# Side chains at the interface of a minibinder and a Vibrio type III chaperone

The target is a type III chaperone from Vibrio.

Target sequence: MVNGFISTLLNDFAKRCQIETLEFDEEGCCRLIIDNEVAITLRTNEEKLTLIGLISGEKPHPDVYFQHMKAALTKDEPYVCWDEDAGYIGFIHIHQTMLTETYFETSIAQFVDWLKLSASPQEQAMQEQTQTIDAAQFATLRV

Starting minibinder sequence: PRIRYRVDGRRRILYIDITVAGRNPAEEFAQVERAIAEIVERYAGDPNLRFVLRFYVEGLVAEFEWESAEDLLRVVQN

This is the structural model for those sequences.
């Protein structure tokens, strides 16, 4: 179920980025490409926003998984999961009570930066039917 | 976090389940690592046993398998 508050945040974000349309689909998903390089999916329900990104289409070595989960739990980095259909993904949940316009943008920027360090460049280039955003449009990215 | 474990004798797998309930500062995660190592060491004498970790985070389960006690100990003790 799509969250009206989070949908408003997405719409306002699109306006700041000069994108004609950003909307969640019927399943509550919106796909974005940042810097023509990093693809992410935004997913919403009644209470939260989830940021999702592909790290690799191939299942990682178990040691890599363990180190990612250790970082997630001790350094507040994104969680990771292996899904047979979606691949090796990173994700973070943000409850709506934490969301402001600034937190929305900052969280996306930080997640994208994390993905750039973690993901295979070829996985980013293979995605289709997405909207593109220049990361320089995030007000806090350069600080 | 909560740690539980069980042996599936048919599949020859020791499952170690880690449920995340909140923040895990580095000190608390080191305790988790030690608990995993202690569990694995109890079963290290069985060369045919494989080891699976499962992290439960807000209902999400990610499952990964190590082929031996030695392999899993190496990652949790470093």
């Amino acid at each position: 179920m799509v969250n009206g508050f989070i949908s408003t945040l997405l719409n306002d974000f699109a306006k700041r980025c000069q994108i004609e349309t950003l909307e969640f689909d019927e399943e509550g998903c919106c796909r974005l490409i940042i810097d023509n390089e990093v693809a992410i999916t935004l997913r919403t329900n009644e209470e939260k926003l989830t940021l999702i990104g592909l790290i690799s289409g191939e299942k990682p070595h178990p040691d890599v998984y363990f180190q990612h989960m250790k970082a997630a739990l001790t350094k507040d980095e994104p969680y990771v999961c292996w899904d047979e259909d979606a691949g090796y993904i990173g994700f973070i949940h943000i409850h709506q009570t934490m969301l402001t316009e600034t937190y929305f943008e900052t969280s996306i920027a930080q997640f994208v930066d994390w993905l750039k360090l973690s993901a295979s460049p070829q996985e980013q280039a293979m995605q289709e039917q997405t909207q593109t955003i220049d990361a320089a449009q995030f007000a806090t990215l350069r600080v | 976090p909560r740690i539980r474990y069980r042996v599936d004798g048919r599949r020859r797998i020791l499952y170690i389940d880690i449920t995340v309930a909140g923040r895990n500062p580095a000190e608390e995660f080191a305790q988790v690592e030690r608990a995993i190592a202690e569990i694995v060491e109890r079963y290290a004498g069985d060369p045919n046993l494989r080891f699976v970790l499962r992290f439960y985070v807000e209902g999400l389960v990610a499952e990964f398998e190590w082929e031996s006690a030695e392999d899993l100990l190496r990652v949790v003790q470093n």

All structures and binding changes described here are computational predictions rather than laboratory observations.

## Along the target's helix

Trial 1 makes two substitutions in the starting binder, P25M and F55Y, and predicted affinity is about the same. In a binder loop, Pro25 only grazes target Thr74, whereas Met25 forms a hydrogen bond between its backbone and that of target Leu73. On the third strand, Tyr55 keeps the phenylalanine's contacts with target Phe66, Met69 and Leu73 but loses Tyr65. Gains and losses may cancel, and the starting sequence remains the working design.

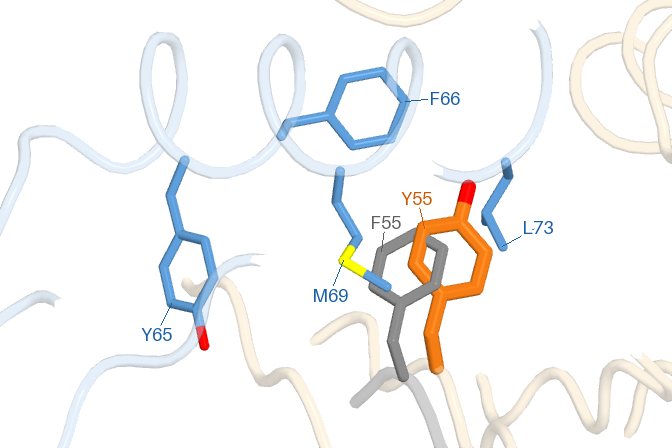
The F55Y substitution, with the old side chain in gray, the new one in orange, and target Tyr65, Phe66, Met69 and Leu73 in blue. Only one of the repeated predictions is pictured each time, with dashes for its possible hydrogen bonds; the text goes by what most predictions agree on, which may be fewer bonds.

In trial 2, E33D lowers predicted affinity. Glu33, on the binder's first helix, both lies against target Lys70 and forms a salt bridge with it. Aspartate keeps the salt bridge but, being one methylene shorter, gives up the packing, which may explain the decline. Glu33 stays.

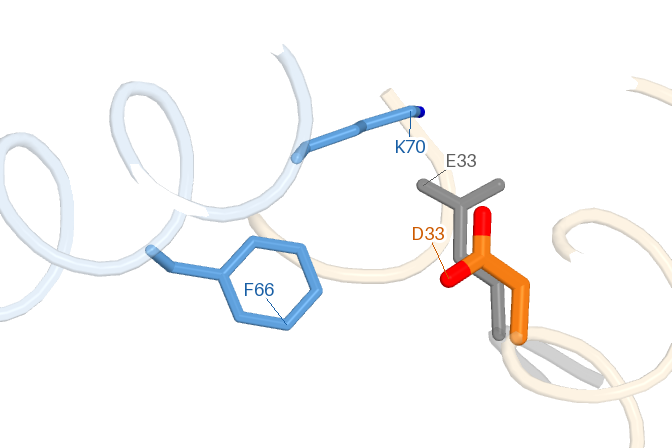
E33D beside target Phe66 and Lys70.

Trial 3, F64D, is predicted to impair binding severely. Phe64, on the binder's fourth strand, nestles among target Lys59, Pro60, Pro62, Tyr65 and Trp82. With aspartate there, the binder cannot be placed reliably, so there are no new contacts to compare. A small charged group probably suits this largely nonpolar patch poorly, since burying it means stripping away its water. The substitution is dropped.

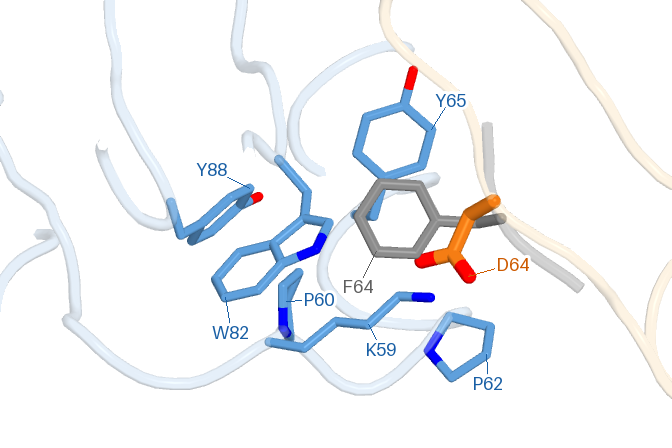
F64D with target Lys59, Pro60, Pro62, Tyr65, Trp82 and Tyr88.

## Around target Leu73 and Tyr79

With N24I, in trial 4, predicted affinity increases. Asn24, in a binder loop, only brushes target Leu73 and Thr74, while Ile24 makes a main-chain hydrogen bond to the backbone of Leu73. The side chain takes no part in that bond, so it may act by changing how the loop sits.

Packing shifts elsewhere too. Binder Val57, Ala62 and Phe64 gain contacts with target Leu73, Met69 and Phe66, respectively, while binder Val20 leaves target Leu73 and binder Phe55 leaves target Tyr65 and Met69. Ile24 enters the working design.

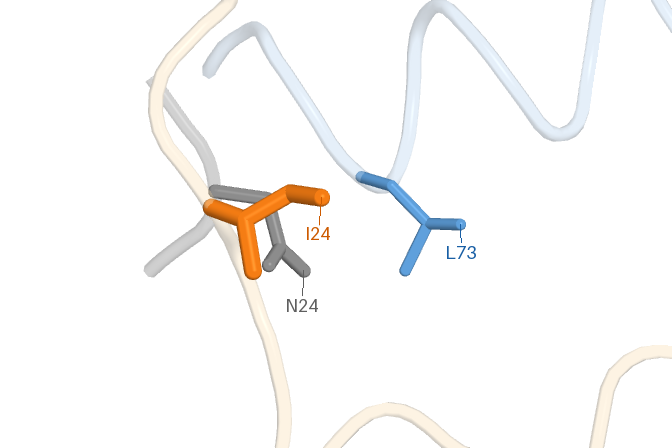
N24I next to target Leu73.

Trial 5 combines A26E with L60Y, and the pair is predicted to improve binding. On the binder's first helix, Glu26 rests against target Thr74, which alanine scarcely reaches. On the fourth strand, Tyr60 keeps the leucine's contacts with target Cys81 and Phe91 and adds Tyr79. Both larger side chains seem to cover more of the target, but neither can be credited alone. Both are carried forward.

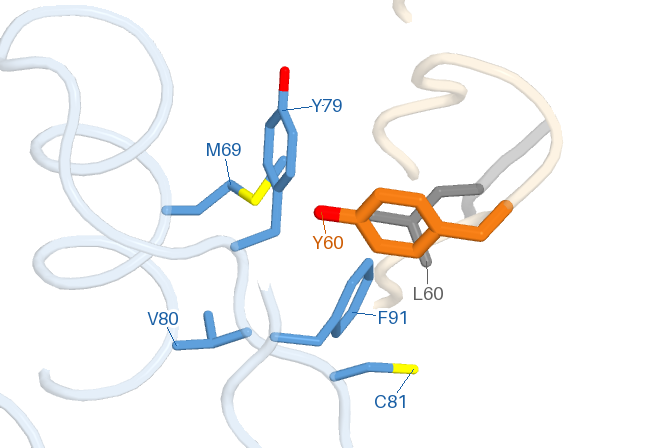
L60Y among target Met69, Tyr79, Val80, Cys81 and Phe91.

Trial 6 introduces E33L and V57I, which together are expected to hurt. Binder Leu33 trades the salt bridge to target Lys70 for contact with Phe66, and binder Leu53 and Val76 lose their contacts with that same ring. On the third strand, Ile57 touches target Met69, Leu73 and Tyr79 just as valine does. The contacts point more toward position 33, although this trial cannot separate the two substitutions. Neither is kept.

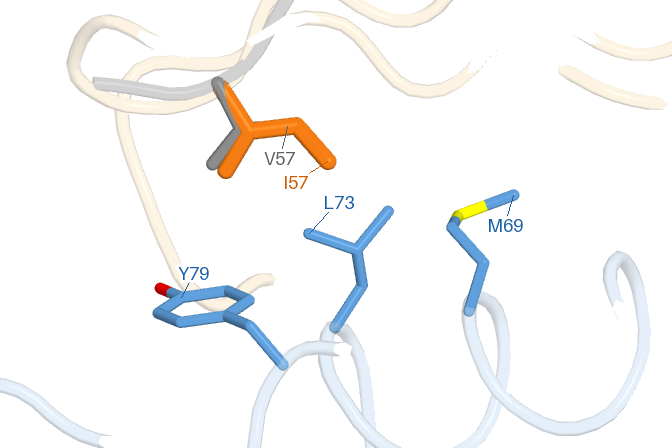
V57I with target Met69, Leu73 and Tyr79.

R23W and I24M, paired in trial 7, leave predicted affinity essentially unchanged. In the binder's loop, Arg23 forms a salt bridge with target Asp76, lies against Asp76 and Tyr79, and hydrogen bonds to the backbones of Ala72 and Glu77. Tryptophan instead leans on target Thr74 and Asp76 and bonds to the Thr74 backbone, perhaps an even exchange. Binder Met24 preserves the backbone bond to target Leu73. The working design retains Arg23 and Ile24.

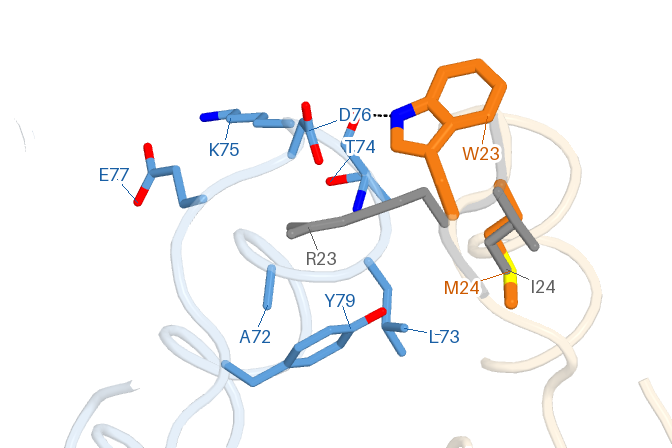
R23W and I24M alongside target Ala72, Leu73, Thr74, Lys75, Asp76, Glu77 and Tyr79.

## The binder's first strand and first helix

Trial 8 tests I3F, which is predicted to be harmless but no help. At this position on the binder's first strand, neither isoleucine nor phenylalanine makes lasting contact with the target, so the larger ring presumably has nothing to add to the interface. Ile3 stays.

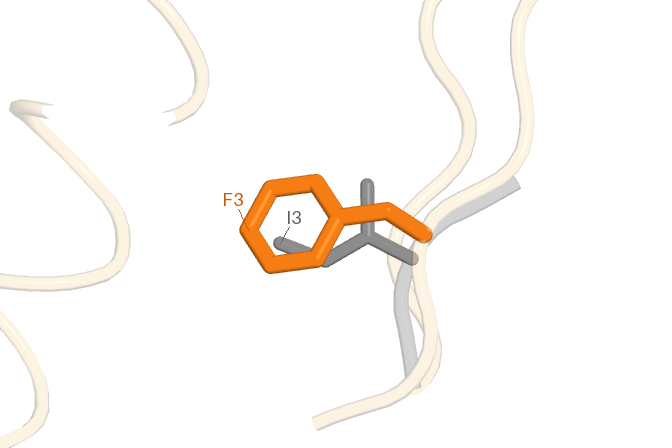
I3F, with no target residue near enough to be drawn.

In trial 9, with E33T, predicted affinity decreases. The salt bridge from the binder's helix to target Lys70 disappears, and the short, uncharged threonine makes only glancing contact with target Phe66. The likely cost is an interaction lost with little in return, and threonine's branched side chain is also generally less comfortable in a helix. The working design keeps glutamate.

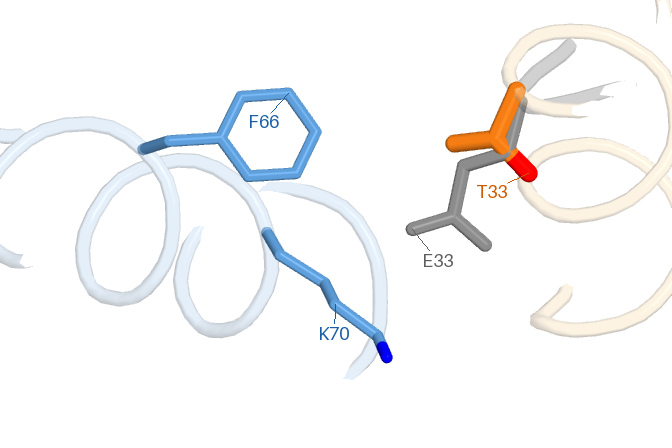
E33T near target Phe66 and Lys70.

## The binder's fourth strand

Trial 10 makes the substitution F64M, and predicted affinity is higher. Going into this trial, binder Phe64 contacts target Tyr65, Phe66 and Met69. Methionine holds on to the two aromatic rings and reaches target Pro62 in place of Met69. Meanwhile, binder Val20 regains target Leu73, and binder Ala62 regains target Met69.

Methionine is nonpolar like phenylalanine, but slimmer and more flexible, which may let the surrounding surfaces settle together more closely. Met64 joins the working design.

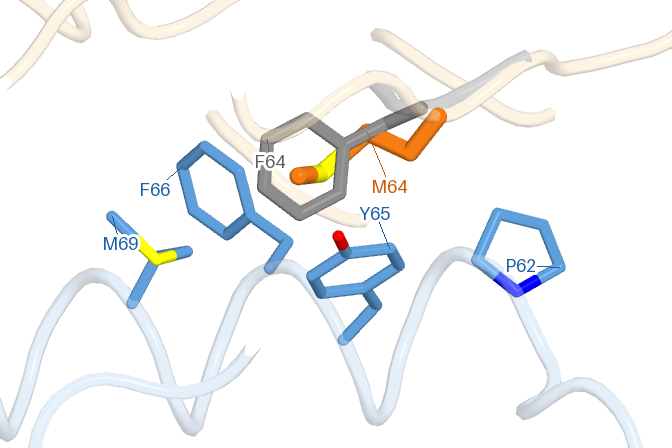
F64M against target Pro62, Tyr65, Phe66 and Met69.

A62L, in trial 11, is expected to make little difference. Leucine keeps the alanine's contacts with target Tyr65 and Met69 and extends to Val80. However, binder Phe55 no longer packs against target Leu73, nor binder Val57 and Glu58 against target Tyr79. The extra bulk appears to redistribute packing without improving it, and Ala62 is retained.

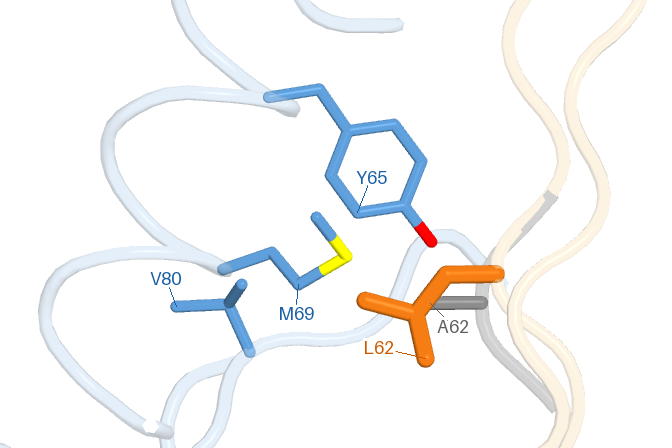
A62L with target Tyr65, Met69 and Val80.

Trial 12 tries Y60V, and predicted affinity holds about level. Binder Tyr60 spans target Tyr79, Cys81 and Phe91, whereas valine keeps only Phe91 of these and picks up target Val143. A large aromatic ring therefore seems dispensable here, a reason not to assume that tyrosine drives the gain in trial 5. With no advantage to valine, Tyr60 stays.

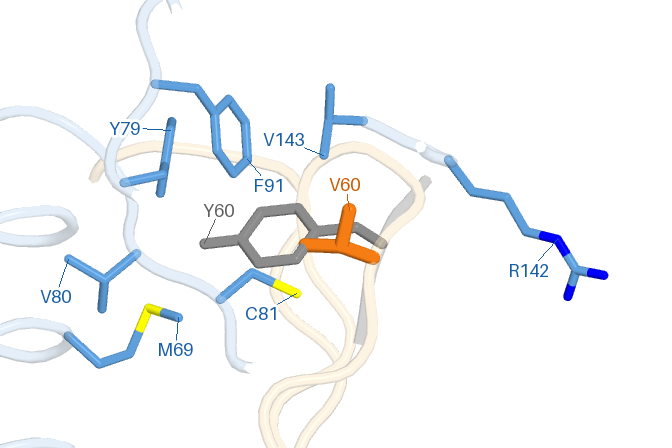
Y60V amid target Met69, Tyr79, Val80, Cys81, Phe91, Arg142 and Val143.

## Binder loops and the target's charged residues

Trial 13 pairs G22Y with R23K, with no appreciable change in predicted binding. In the binder's loop, Gly22 lightly touches target Leu73 and Tyr79, and tyrosine finds no stable partner. Binder Arg23 now lies against target Leu73 and Asp76. Lysine in its place contacts Leu73 and Tyr79, forms a salt bridge with Asp76 and hydrogen bonds to the Glu77 backbone. One long, positive side chain can plausibly stand in for another beside these acidic target residues. Neither substitution is adopted.

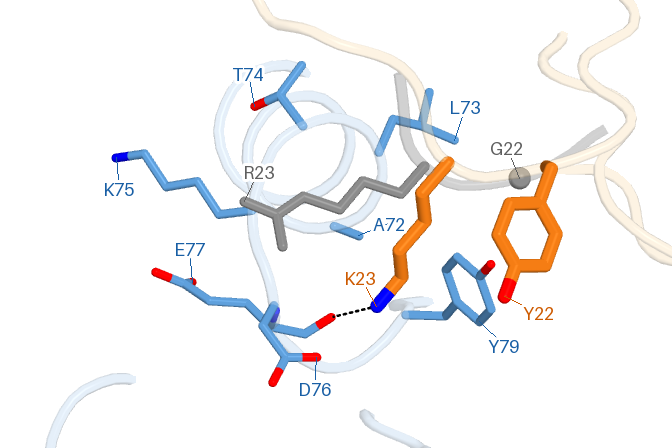
G22Y and R23K with target Ala72, Leu73, Thr74, Lys75, Asp76, Glu77 and Tyr79.

In trial 14, I24P is predicted to be roughly neutral. Proline has no backbone amide hydrogen to donate, and the hydrogen bond to target Leu73 gives way to packing against that residue. Binder Arg23 and Phe29 lose their own contacts with it. The backbone bond thus appears replaceable, and what isoleucine, methionine and proline share is their nonpolar character. Ile24 remains.

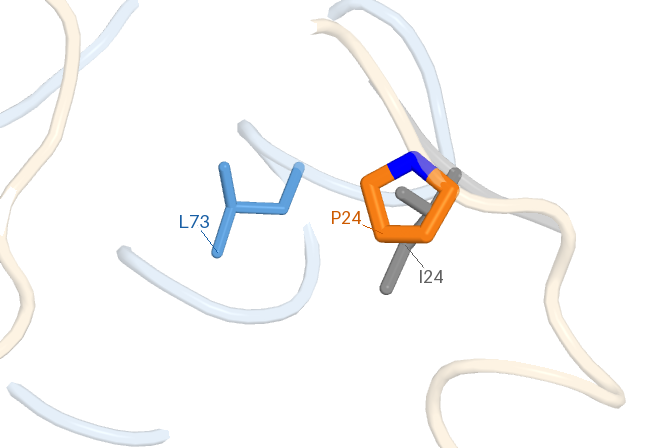
I24P beside target Leu73.

Trial 15 brings together E33R and Y60H, and predicted affinity is similar to that of the working design. Binder Arg33 reaches target Phe66 but replaces the salt bridge with a positive charge close to target Lys70. Binder His60 keeps target Phe91 and loses Tyr79 and Cys81. The contacts do not explain why this is tolerated when milder changes at position 33 are not, and the result cautions against treating the salt bridge as essential. Both substitutions are set aside.

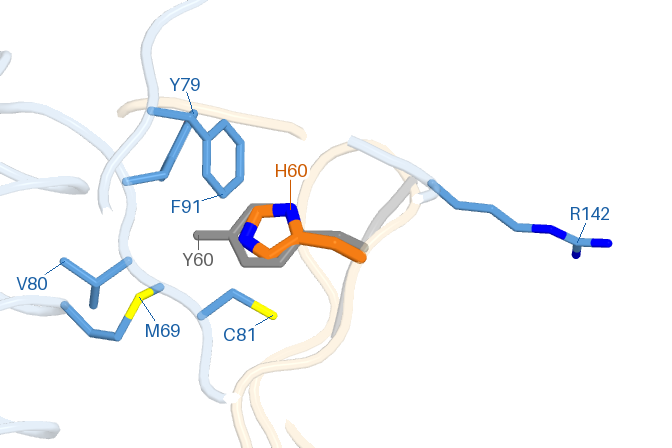
Y60H with target Met69, Tyr79, Val80, Cys81, Phe91 and Arg142.

With E58F and M64R, in trial 16, predicted affinity decreases sharply. In a binder loop, Phe58 still lies against target Tyr79 but cannot make the glutamate's hydrogen bond to it. Binder Arg64 keeps target Pro62 and Tyr65, loses Phe66, bonds to the Pro60 backbone and presses against the like-charged Lys59. Charge at position 64 is a plausible cause, given the result with aspartate, though E58F may contribute. Neither is carried forward.

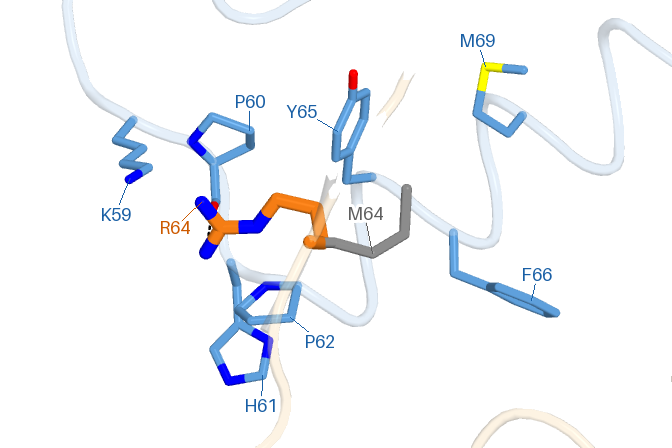
M64R among target Lys59, Pro60, His61, Pro62, Tyr65, Phe66 and Met69.

## The interface as a whole

The best design of the series is the working design from trial 10, which carries N24I, A26E, L60Y and F64M. Its predicted affinity is much higher than that of the starting binder, and its interface is modelled with confidence.

Final sequence: PRIRYRVDGRRRILYIDITVAGRIPEEEFAQVERAIAEIVERYAGDPNLRFVLRFYVEGYVAEMEWESAEDLLRVVQN

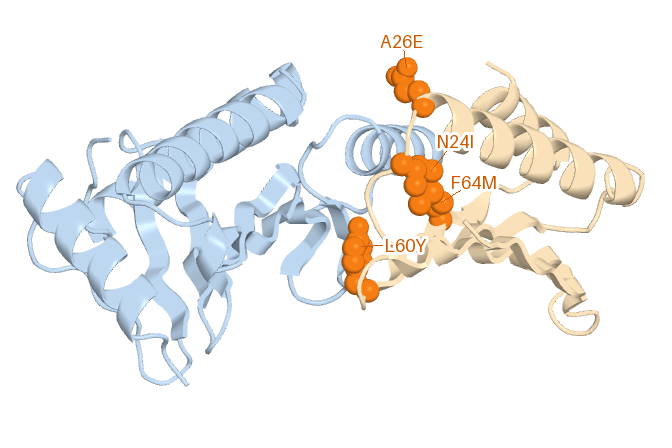
The whole final complex, with the target in pale blue, the binder in pale orange and the side chains that differ from the start as orange spheres.

The predictions favor a binder that covers the target's helical Tyr65, Phe66, Met69 and Leu73 with nonpolar side chains. Binder Phe29, Leu53, Phe55, Met64, Trp66, Val75 and Val76 gather around target Phe66, while binder Val20 and Val57 meet target Leu73, though most of these positions are not tested individually. Binder Glu58 and Tyr60 extend the interface onto the target's strands.

Among the binder positions varied, the clearest predicted preferences are for a nonpolar residue at 64, with methionine ahead of phenylalanine, and for a nonpolar residue in place of asparagine at 24. At 33, glutamate facing target Lys70 is favored over the shorter aspartate and threonine, although the long arginine is tolerated alongside Y60H. Glu26 and Tyr60 are favored as a pair, and position 60 also accepts valine, which still reaches target Phe91. Added bulk at positions 3 and 62 brings no predicted benefit. The changes to avoid, by these predictions, are shortening the side chain at 33 and, above all, placing a charge at 64.